# An antibody interface on a lipoyl-binding domain

A lone arginine, set in a helix, stands out in a site otherwise rich in glutamate. The site belongs to a lipoyl-binding domain-containing protein from Pseudomonadota, and the binder is an antibody Fv. Every structure and binding effect described here is computed, not measured.

Target: MSDIKAVTMPKIGLTMEEGTIAAWQVAEGDTVAPGQHIVDVEIEKSTNEVEARAAGVLRRQVAEEGEVLPVGGLMAVIAPADAGDVEIDAFIRNFKPVETA

Starting Fv: VH: DVQLQESGPSLVKPSQTLSLTCSVTGDSITSGLWSWIRKFPGNRLEYMGYVTVKGRTYYNPSLKSRISITRDTSKNQYYLDLNSVTTEDTATYYCANNAPYYWGQGTLVTVSA VL: DIVLTQSPATLSVTPGNSVSLSCRASQSVSYLFHWYQQKSHESPRLLIKYINKRDSGIPSRFSGSGSGTDFTLSINSVETEDFGMYFCQQRVDYPITFGGGTKLEIK

In silico complex, binder last:
């Protein structure tokens, strides 16, 4: 089992339900480090920076710029460079966001 | 809020190109996924494709050799071109935004000799 | 392609009664699953997003449920304005697909 990590739409405020991908700062194949700014999201016309929480390679940009996702929605996948594509695709297909409200 | 309106011909002859315009008001098309969806007689819906804020496109594989979706941000419009139409392309065409959360009114296009 | 099969194709109901509309997917579908309503001579409108979240302004008599391959739209105490077509949609995997629809009509 490869170490596959989700990058998810953050909850910025208690009433937030959705956000929009504003701009990607990294590309598929890029190495990322914890704390690195990887994507901007727009919430109620305010832009918020999202940082990587794990080291690895950005193996998938799952969400398009301009796409709307719910809180906890899958934006990208960070995994080792040698993680299998089939495992990553299955992770994406089966991903379920965790809801707190 | 966002409003979308389709415009273009209601009748197109076989083998011609179907060209439609979506005019957007209430927001700029420089944000979001800008889609075309069609509904055939018999109520079947088909997602045709989208164009993104940066001009990336996605086309349904069933249409990819015939379809083009483009945008003009200065006019706040985006467009559908569907080449080499047949009577099987007769449908109501909708422009739509996002998932889609917003739909235009729809325009019936009949393909007939 | 993920095929969405809606049943029944037509559902006849007396206003005031409750109904459930089924959508079955050919493969497991995650959370990017939506329901749309289309009344006669109108455009489709988003009804339920992310399986079970009503869109803004949608009456509470509408609810969605399900997971995996089996999804349900429930309408509690159907009103006359609810008659029309209902479509499910997935956008988990490309191509994005819709179900064939269920027509809700007066009995």

Numbering is sequential along each chain. H: and L: mark the binder's heavy and light chains, and unprefixed residues belong to the target. Each mutant is built on and compared with the incumbent, the best design so far.

## Contacts around the glutamates

Given H:Y101D, L:S30F, L:K49Y and L:R91H, the model would expect greatly diminished binding. The original residues tie the Fv to Glu18, Glu67, Val68 and the Phe95 backbone. The mutant cannot be placed reliably, so its contacts are unknown, but losing positive charge and adding an aspartate plausibly suits this acidic surface poorly.

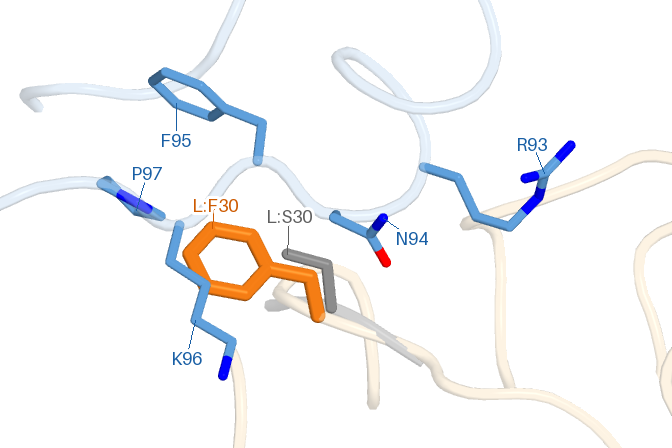
L:S30F laid onto the earlier pose beside Arg93 to Pro97, with the old side chain gray, the new one orange and target residues blue. Dashes in these pictures mark polar contacts in a single prediction; the discussion ignores those that don't recur across predictions.

The predicted effect on affinity of H:Y50R, H:K54Y, L:L32I and L:Y50K is severely detrimental. Beforehand, H:Tyr50 rests against Glu64, H:Lys54 pairs with Glu65, and L:Tyr50 hydrogen-bonds to Glu18 and covers Pro70. The new binding mode is again uncertain, though added positive charge alone appears insufficient.

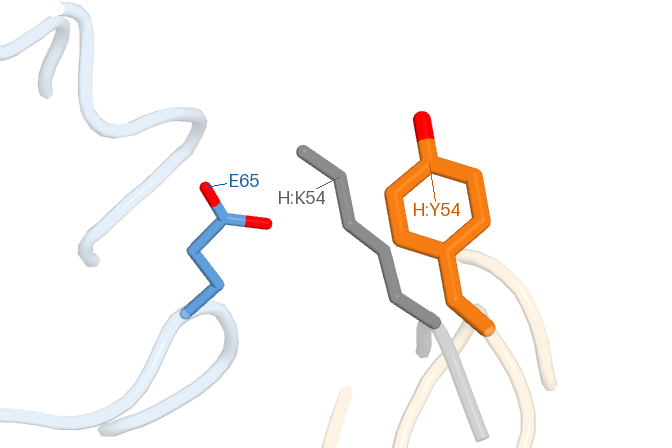
H:K54Y laid onto the earlier pose, with Glu65.

Swap in L:R91L and the Fv is predicted to be a weaker binder. Arginine forms a salt bridge with Glu67 and a hydrogen bond to the Val68 backbone, and leucine can supply neither. New bonds from L:Ser28 to Asn94 and from L:Ser30 to Arg93 apparently fail to compensate.

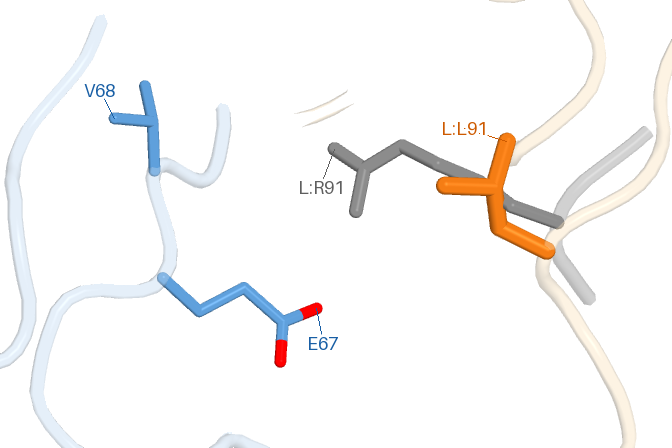
L:R91L with Glu67 and Val68.

## The heavy-chain loops

Given H:R56K, the model would expect improved binding, and this mutant becomes the incumbent. Lysine lies against Glu64 and forms a salt bridge with it, just as arginine does, so the contacts do not explain the gain.

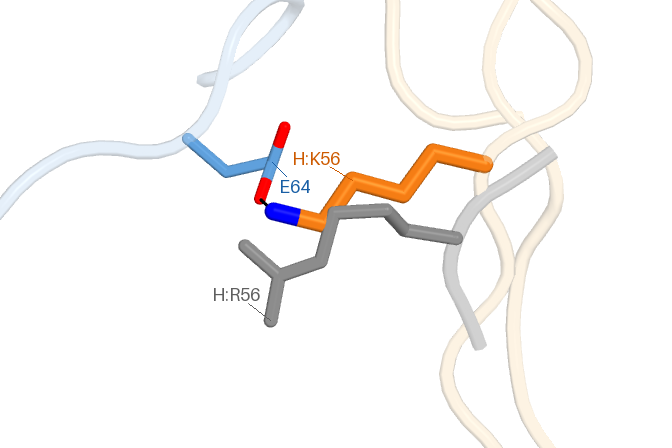
H:R56K with Glu64.

For H:N98P, little effect on affinity is expected, and the incumbent stays. Both residues sit against Val68, suggesting that this CDR-H3 position contributes through shape more than through its amide.

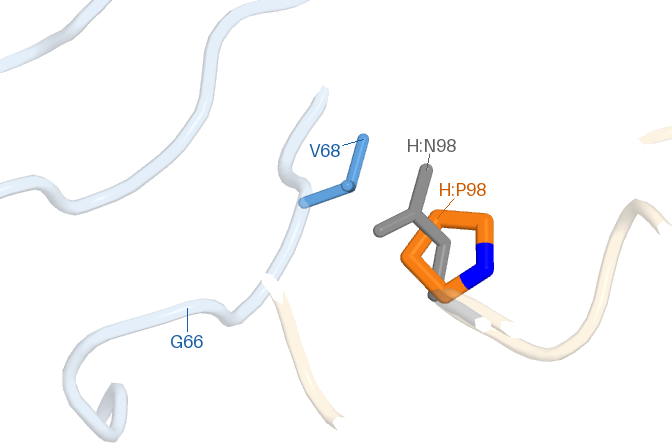
H:N98P with Gly66 and Val68.

## The light chain at the helix

Swap in H:S31V, H:G32D, L:S30F and L:Y94L, and the modelled binder ends up far weaker. Serine hydrogen bonds to Glu42 and the Phe95 backbone disappear, although L:Phe30 settles against Phe95 and Lys96. H:Asp32 only grazes Gly66, L:Leu94 loses a faint contact with Glu67, and H:Tyr101 releases Glu18. The blame cannot be apportioned.

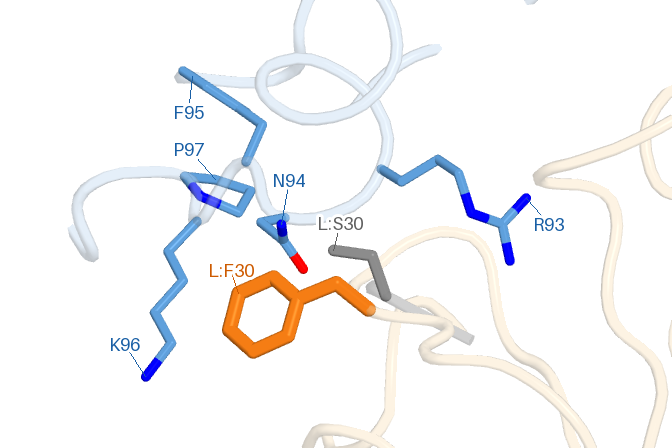
L:S30F with Arg93 to Pro97.

Given L:S30E alone, the model would expect sharply diminished binding. Glutamate cannot donate serine's hydrogen bond to the Phe95 backbone and merely brushes Arg93, Phe95 and Lys96, forming no salt bridge. The distant H:Tyr101 bond to Glu18 also goes, suggesting that a larger residue here unsettles the whole Fv.

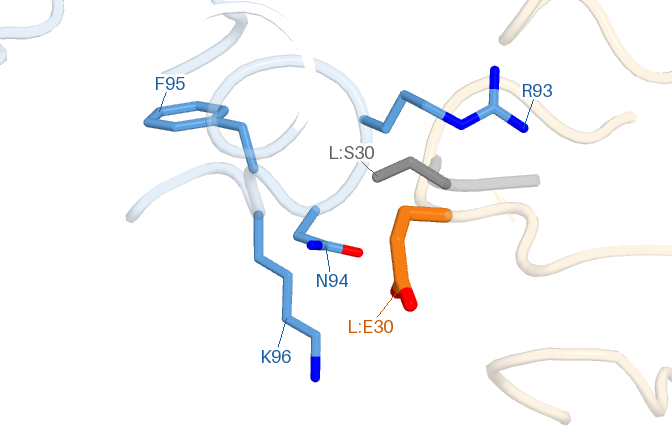
L:S30E with Arg93 to Lys96.

The computed effect of L:V92L is beneficial, and the change enters the incumbent. Valine at this CDR-L3 position makes no lasting contact, whereas the longer leucine reaches Arg93. L:Ser28 also gains hydrogen bonds to Arg93, so the benefit probably comes from enclosing that residue between two loops.

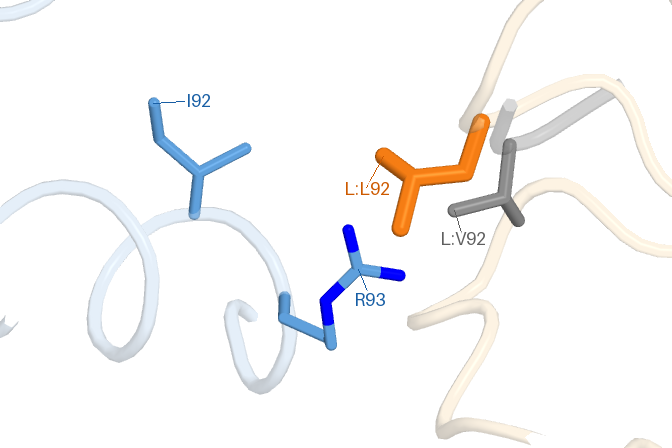
L:V92L with Ile92 and Arg93.

Swap in H:G32V, L:V29A, L:L92I and L:D93E, and the prediction is a much weaker binder. The first two positions remain marginal, and L:Glu93 preserves the aspartate's salt bridge with Arg93. However, L:Ile92 meets the target's Ile92 instead of Arg93, L:Ser28 loses a bond to Arg93, and H:Tyr101 leaves Glu18. Earlier branching in the isoleucine side chain may contribute, but it is not tested alone.

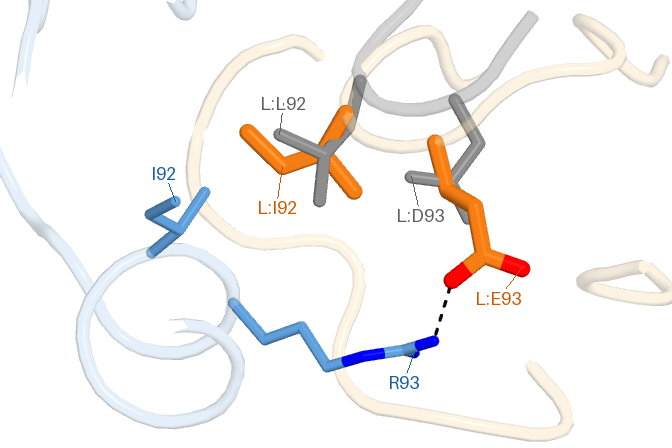
L:L92I and L:D93E with Ile92 and Arg93.

## The acidic stretch and the Pro70 patch

Given H:T52A, H:V53P, L:K53I and L:Y94K, the model would expect improved binding, and all four are carried forward. H:Pro53 fits against Glu65 and Gly66, where valine makes no stable contact. L:Lys94 replaces a tyrosine that skims Glu67 and takes over the Glu64 salt bridge from H:Lys56. H:Tyr50 now hydrogen-bonds to Glu64, and L:Ser30 draws closer to the helix. With H:Ala52 marginal and L:Ile53 out of contact, the proline and lysine are plausible but unproven contributors.

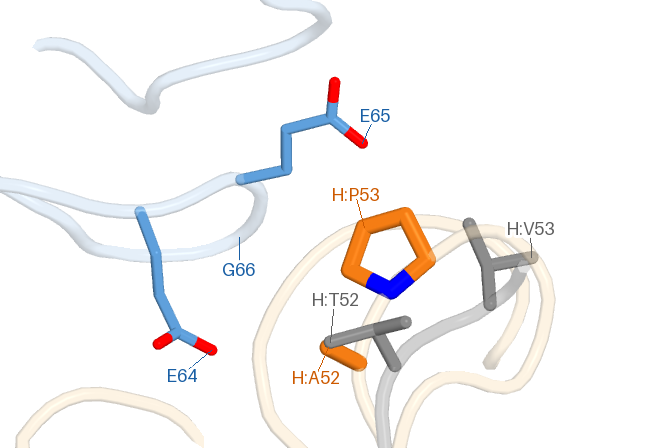
H:V53P and H:T52A with Glu64, Glu65 and Gly66.

The expected effect of H:P53Y, L:Y31F, L:R91Q and L:L92I is strongly detrimental. L:Phe31 still occupies the patch formed by Pro70, Gly73, Phe95 and Pro97, but lacks the hydroxyl that bonds to the Leu74 backbone. L:Gln91 reduces the Glu67 salt bridge to a hydrogen bond and releases Val68. H:Tyr53 loses Gly66, and L:Ile92 again shifts from Arg93 to Ile92. Any of these could matter.

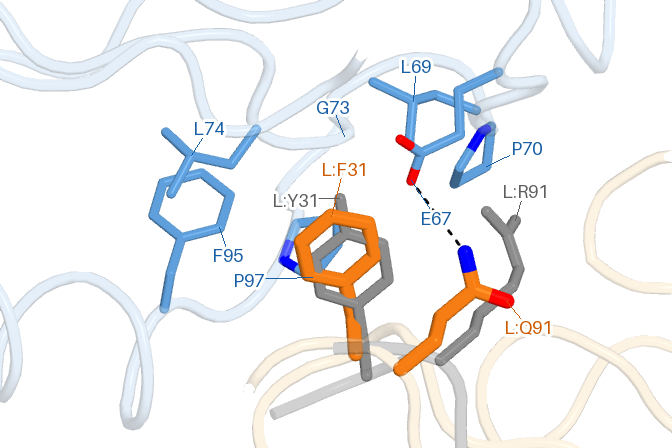
L:Y31F and L:R91Q with Glu67, Pro70, Leu74, Phe95 and neighbouring residues.

Swap in H:A99G and the Fv is predicted to bind much like the incumbent, which is retained. Alanine's slight contact with Val68 vanishes while L:Tyr50 gains a bond to that residue's backbone, so the methyl group seems dispensable.

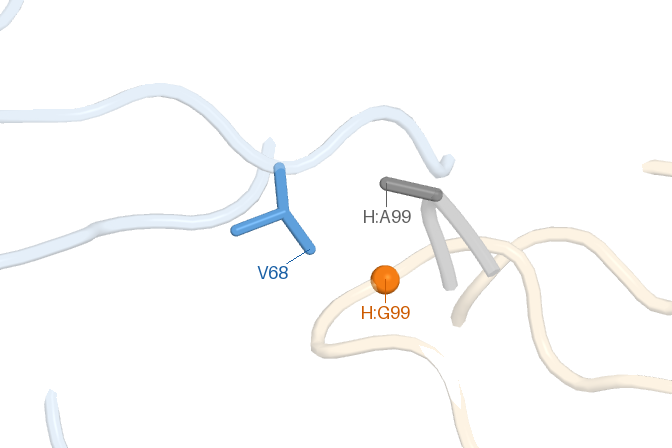
H:A99G with Val68.

Given H:D27N, H:L33W, H:Y101P and L:Y31N, the model would expect greatly diminished binding. H:Asn27 stays clear of the target, and H:Trp33 extends leucine's footprint on Gly66 and Glu67 to Glu64 and Glu65. Yet H:Pro101 abandons Glu18 and Val68, and L:Asn31 keeps only Pro97. Losing both tyrosines probably outweighs the added surface.

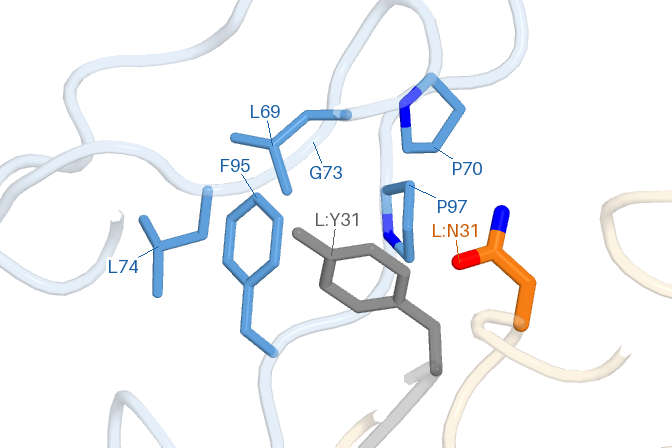
L:Y31N with Pro70, Gly73, Leu74, Phe95 and Pro97.

## CDR-L1 and its neighbours

The predicted effect of L:S30Y is severely detrimental. In the incumbent, L:Ser30 hydrogen-bonds to the backbones of Ile92, Arg93 and Phe95. Tyrosine exchanges this network for contact with Lys96, and L:Leu92 loses Arg93. As with glutamate, the side chain seems too large to let the loop approach.

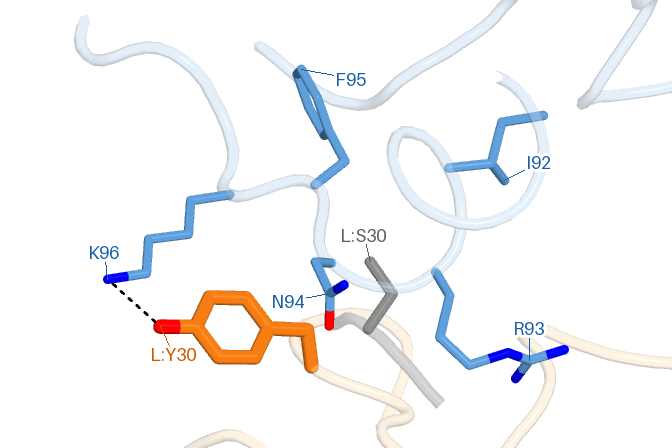
L:S30Y with Ile92 to Lys96.

Swap in L:L32W and the modelled binder ends up weaker. Leucine only grazes Leu69, whereas tryptophan presses against Val62, Glu67 and Leu69. Meanwhile L:Tyr50 shifts from Glu18 to the Val68 backbone, and L:Arg91 loses its own bond there, suggesting that the bulk displaces useful neighbours.

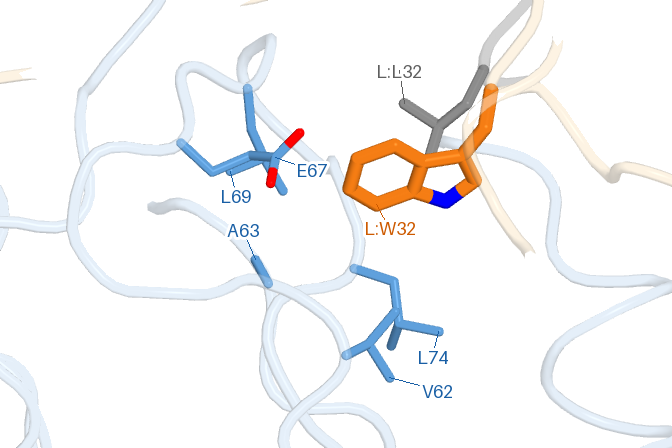
L:L32W with Val62, Glu67 and Leu69.

Given L:R91L on the present incumbent, the model would expect diminished binding. The links to Glu67 and Val68 go as before, and L:Tyr50 again trades Glu18 for the Val68 backbone. The arginine thus appears valuable in both backgrounds.

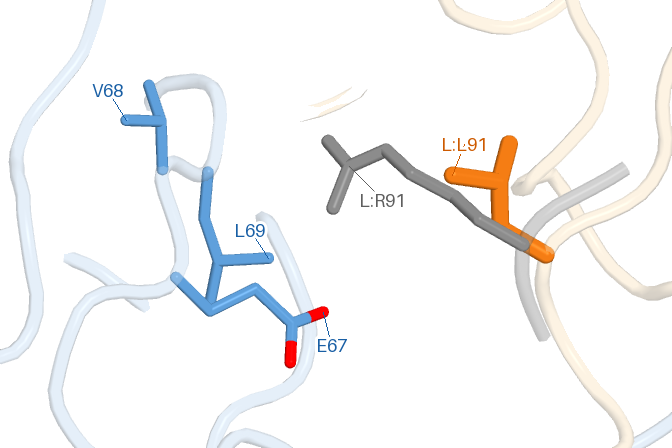
L:R91L with Glu67, Val68 and Leu69.

The computed effect of H:D27A, H:K54P, H:N98K and L:Y31R is strongly detrimental. H:Ala27 remains out of contact and H:Lys98 keeps Val68, but H:Pro54 forfeits the Glu65 salt bridge. L:Arg31 leaves the Pro70 patch and only brushes Glu99. The whole Fv shifts, consistent with losing anchors on both chains.

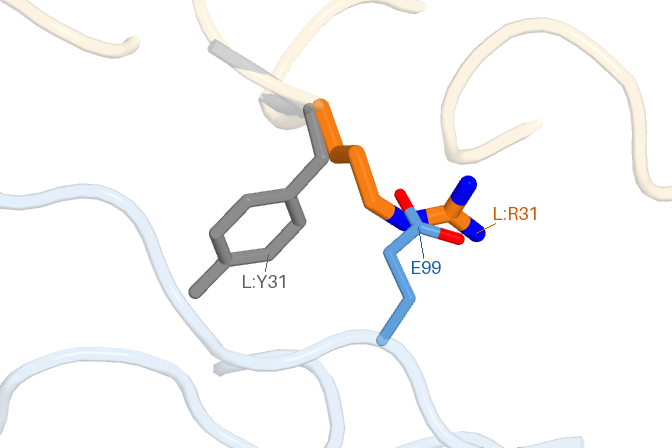
L:Y31R with Glu99, the old binder laid onto the new pose.

Swap in H:S31T, H:A99G, L:V29P and L:S30N, and the Fv is predicted to be a far weaker binder. H:Thr31 touches Glu42 without serine's hydrogen bond, while H:Gly99 and L:Pro29 lose faint contacts. L:Asn30 bonds to the same backbones as serine and adds Lys96, yet L:Ser28 and L:Leu92 lose contacts with Arg93, and L:Tyr31 loses Phe95. The proline or the larger asparagine may distort the loop.

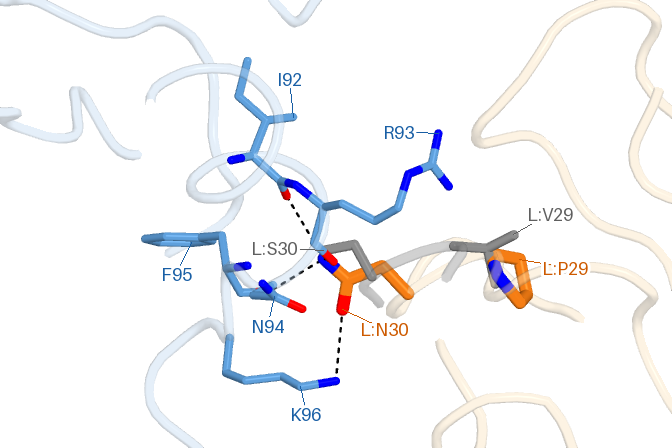
L:S30N and L:V29P with Ile92 to Lys96.

## What the target asks of a binder

The best design carries H:T52A, H:V53P, H:R56K, L:K53I, L:V92L and L:Y94K. It is predicted to bind far better than the starting Fv, through a confidently modelled interface.

Final Fv: VH: DVQLQESGPSLVKPSQTLSLTCSVTGDSITSGLWSWIRKFPGNRLEYMGYVAPKGKTYYNPSLKSRISITRDTSKNQYYLDLNSVTTEDTATYYCANNAPYYWGQGTLVTVSA VL: DIVLTQSPATLSVTPGNSVSLSCRASQSVSYLFHWYQQKSHESPRLLIKYINIRDSGIPSRFSGSGSGTDFTLSINSVETEDFGMYFCQQRLDKPITFGGGTKLEIK

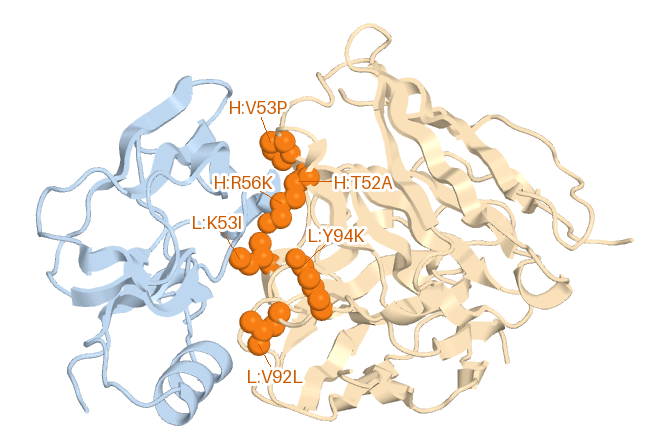
The final complex, with the target pale blue, the binder pale orange and side chains that differ from the start shown as orange spheres.

The predictions favor well-placed positive charges along the acidic surface. The clearest case is L:Arg91, which serves both Glu67 and the Val68 backbone. H:Lys54, L:Lys94 and L:Lys49 pair with Glu65, Glu64 and Glu18, respectively, although none is tested alone. Lysine is preferred to arginine at H:56, for reasons the contacts leave open.

At the helix, the predictions favor a small hydrogen-bond donor, L:Ser30, with L:Leu92, L:Ser28 and L:Asp93 surrounding Arg93. Tyrosines combine a flat ring with a hydrogen bond at L:31 on the Pro70 patch, and at L:50 and H:101 beside Glu18. H:Pro53 suits Glu65 and Gly66. Evidence for the tyrosines and the proline comes only from combined changes.

H:Asn98 and H:Ala99 tolerate proline and glycine, respectively. The changes to avoid, on these predictions, are a large or acidic side chain at L:30, tryptophan at L:32, loss of the arginine at L:91, and added bulk that costs established hydrogen bonds.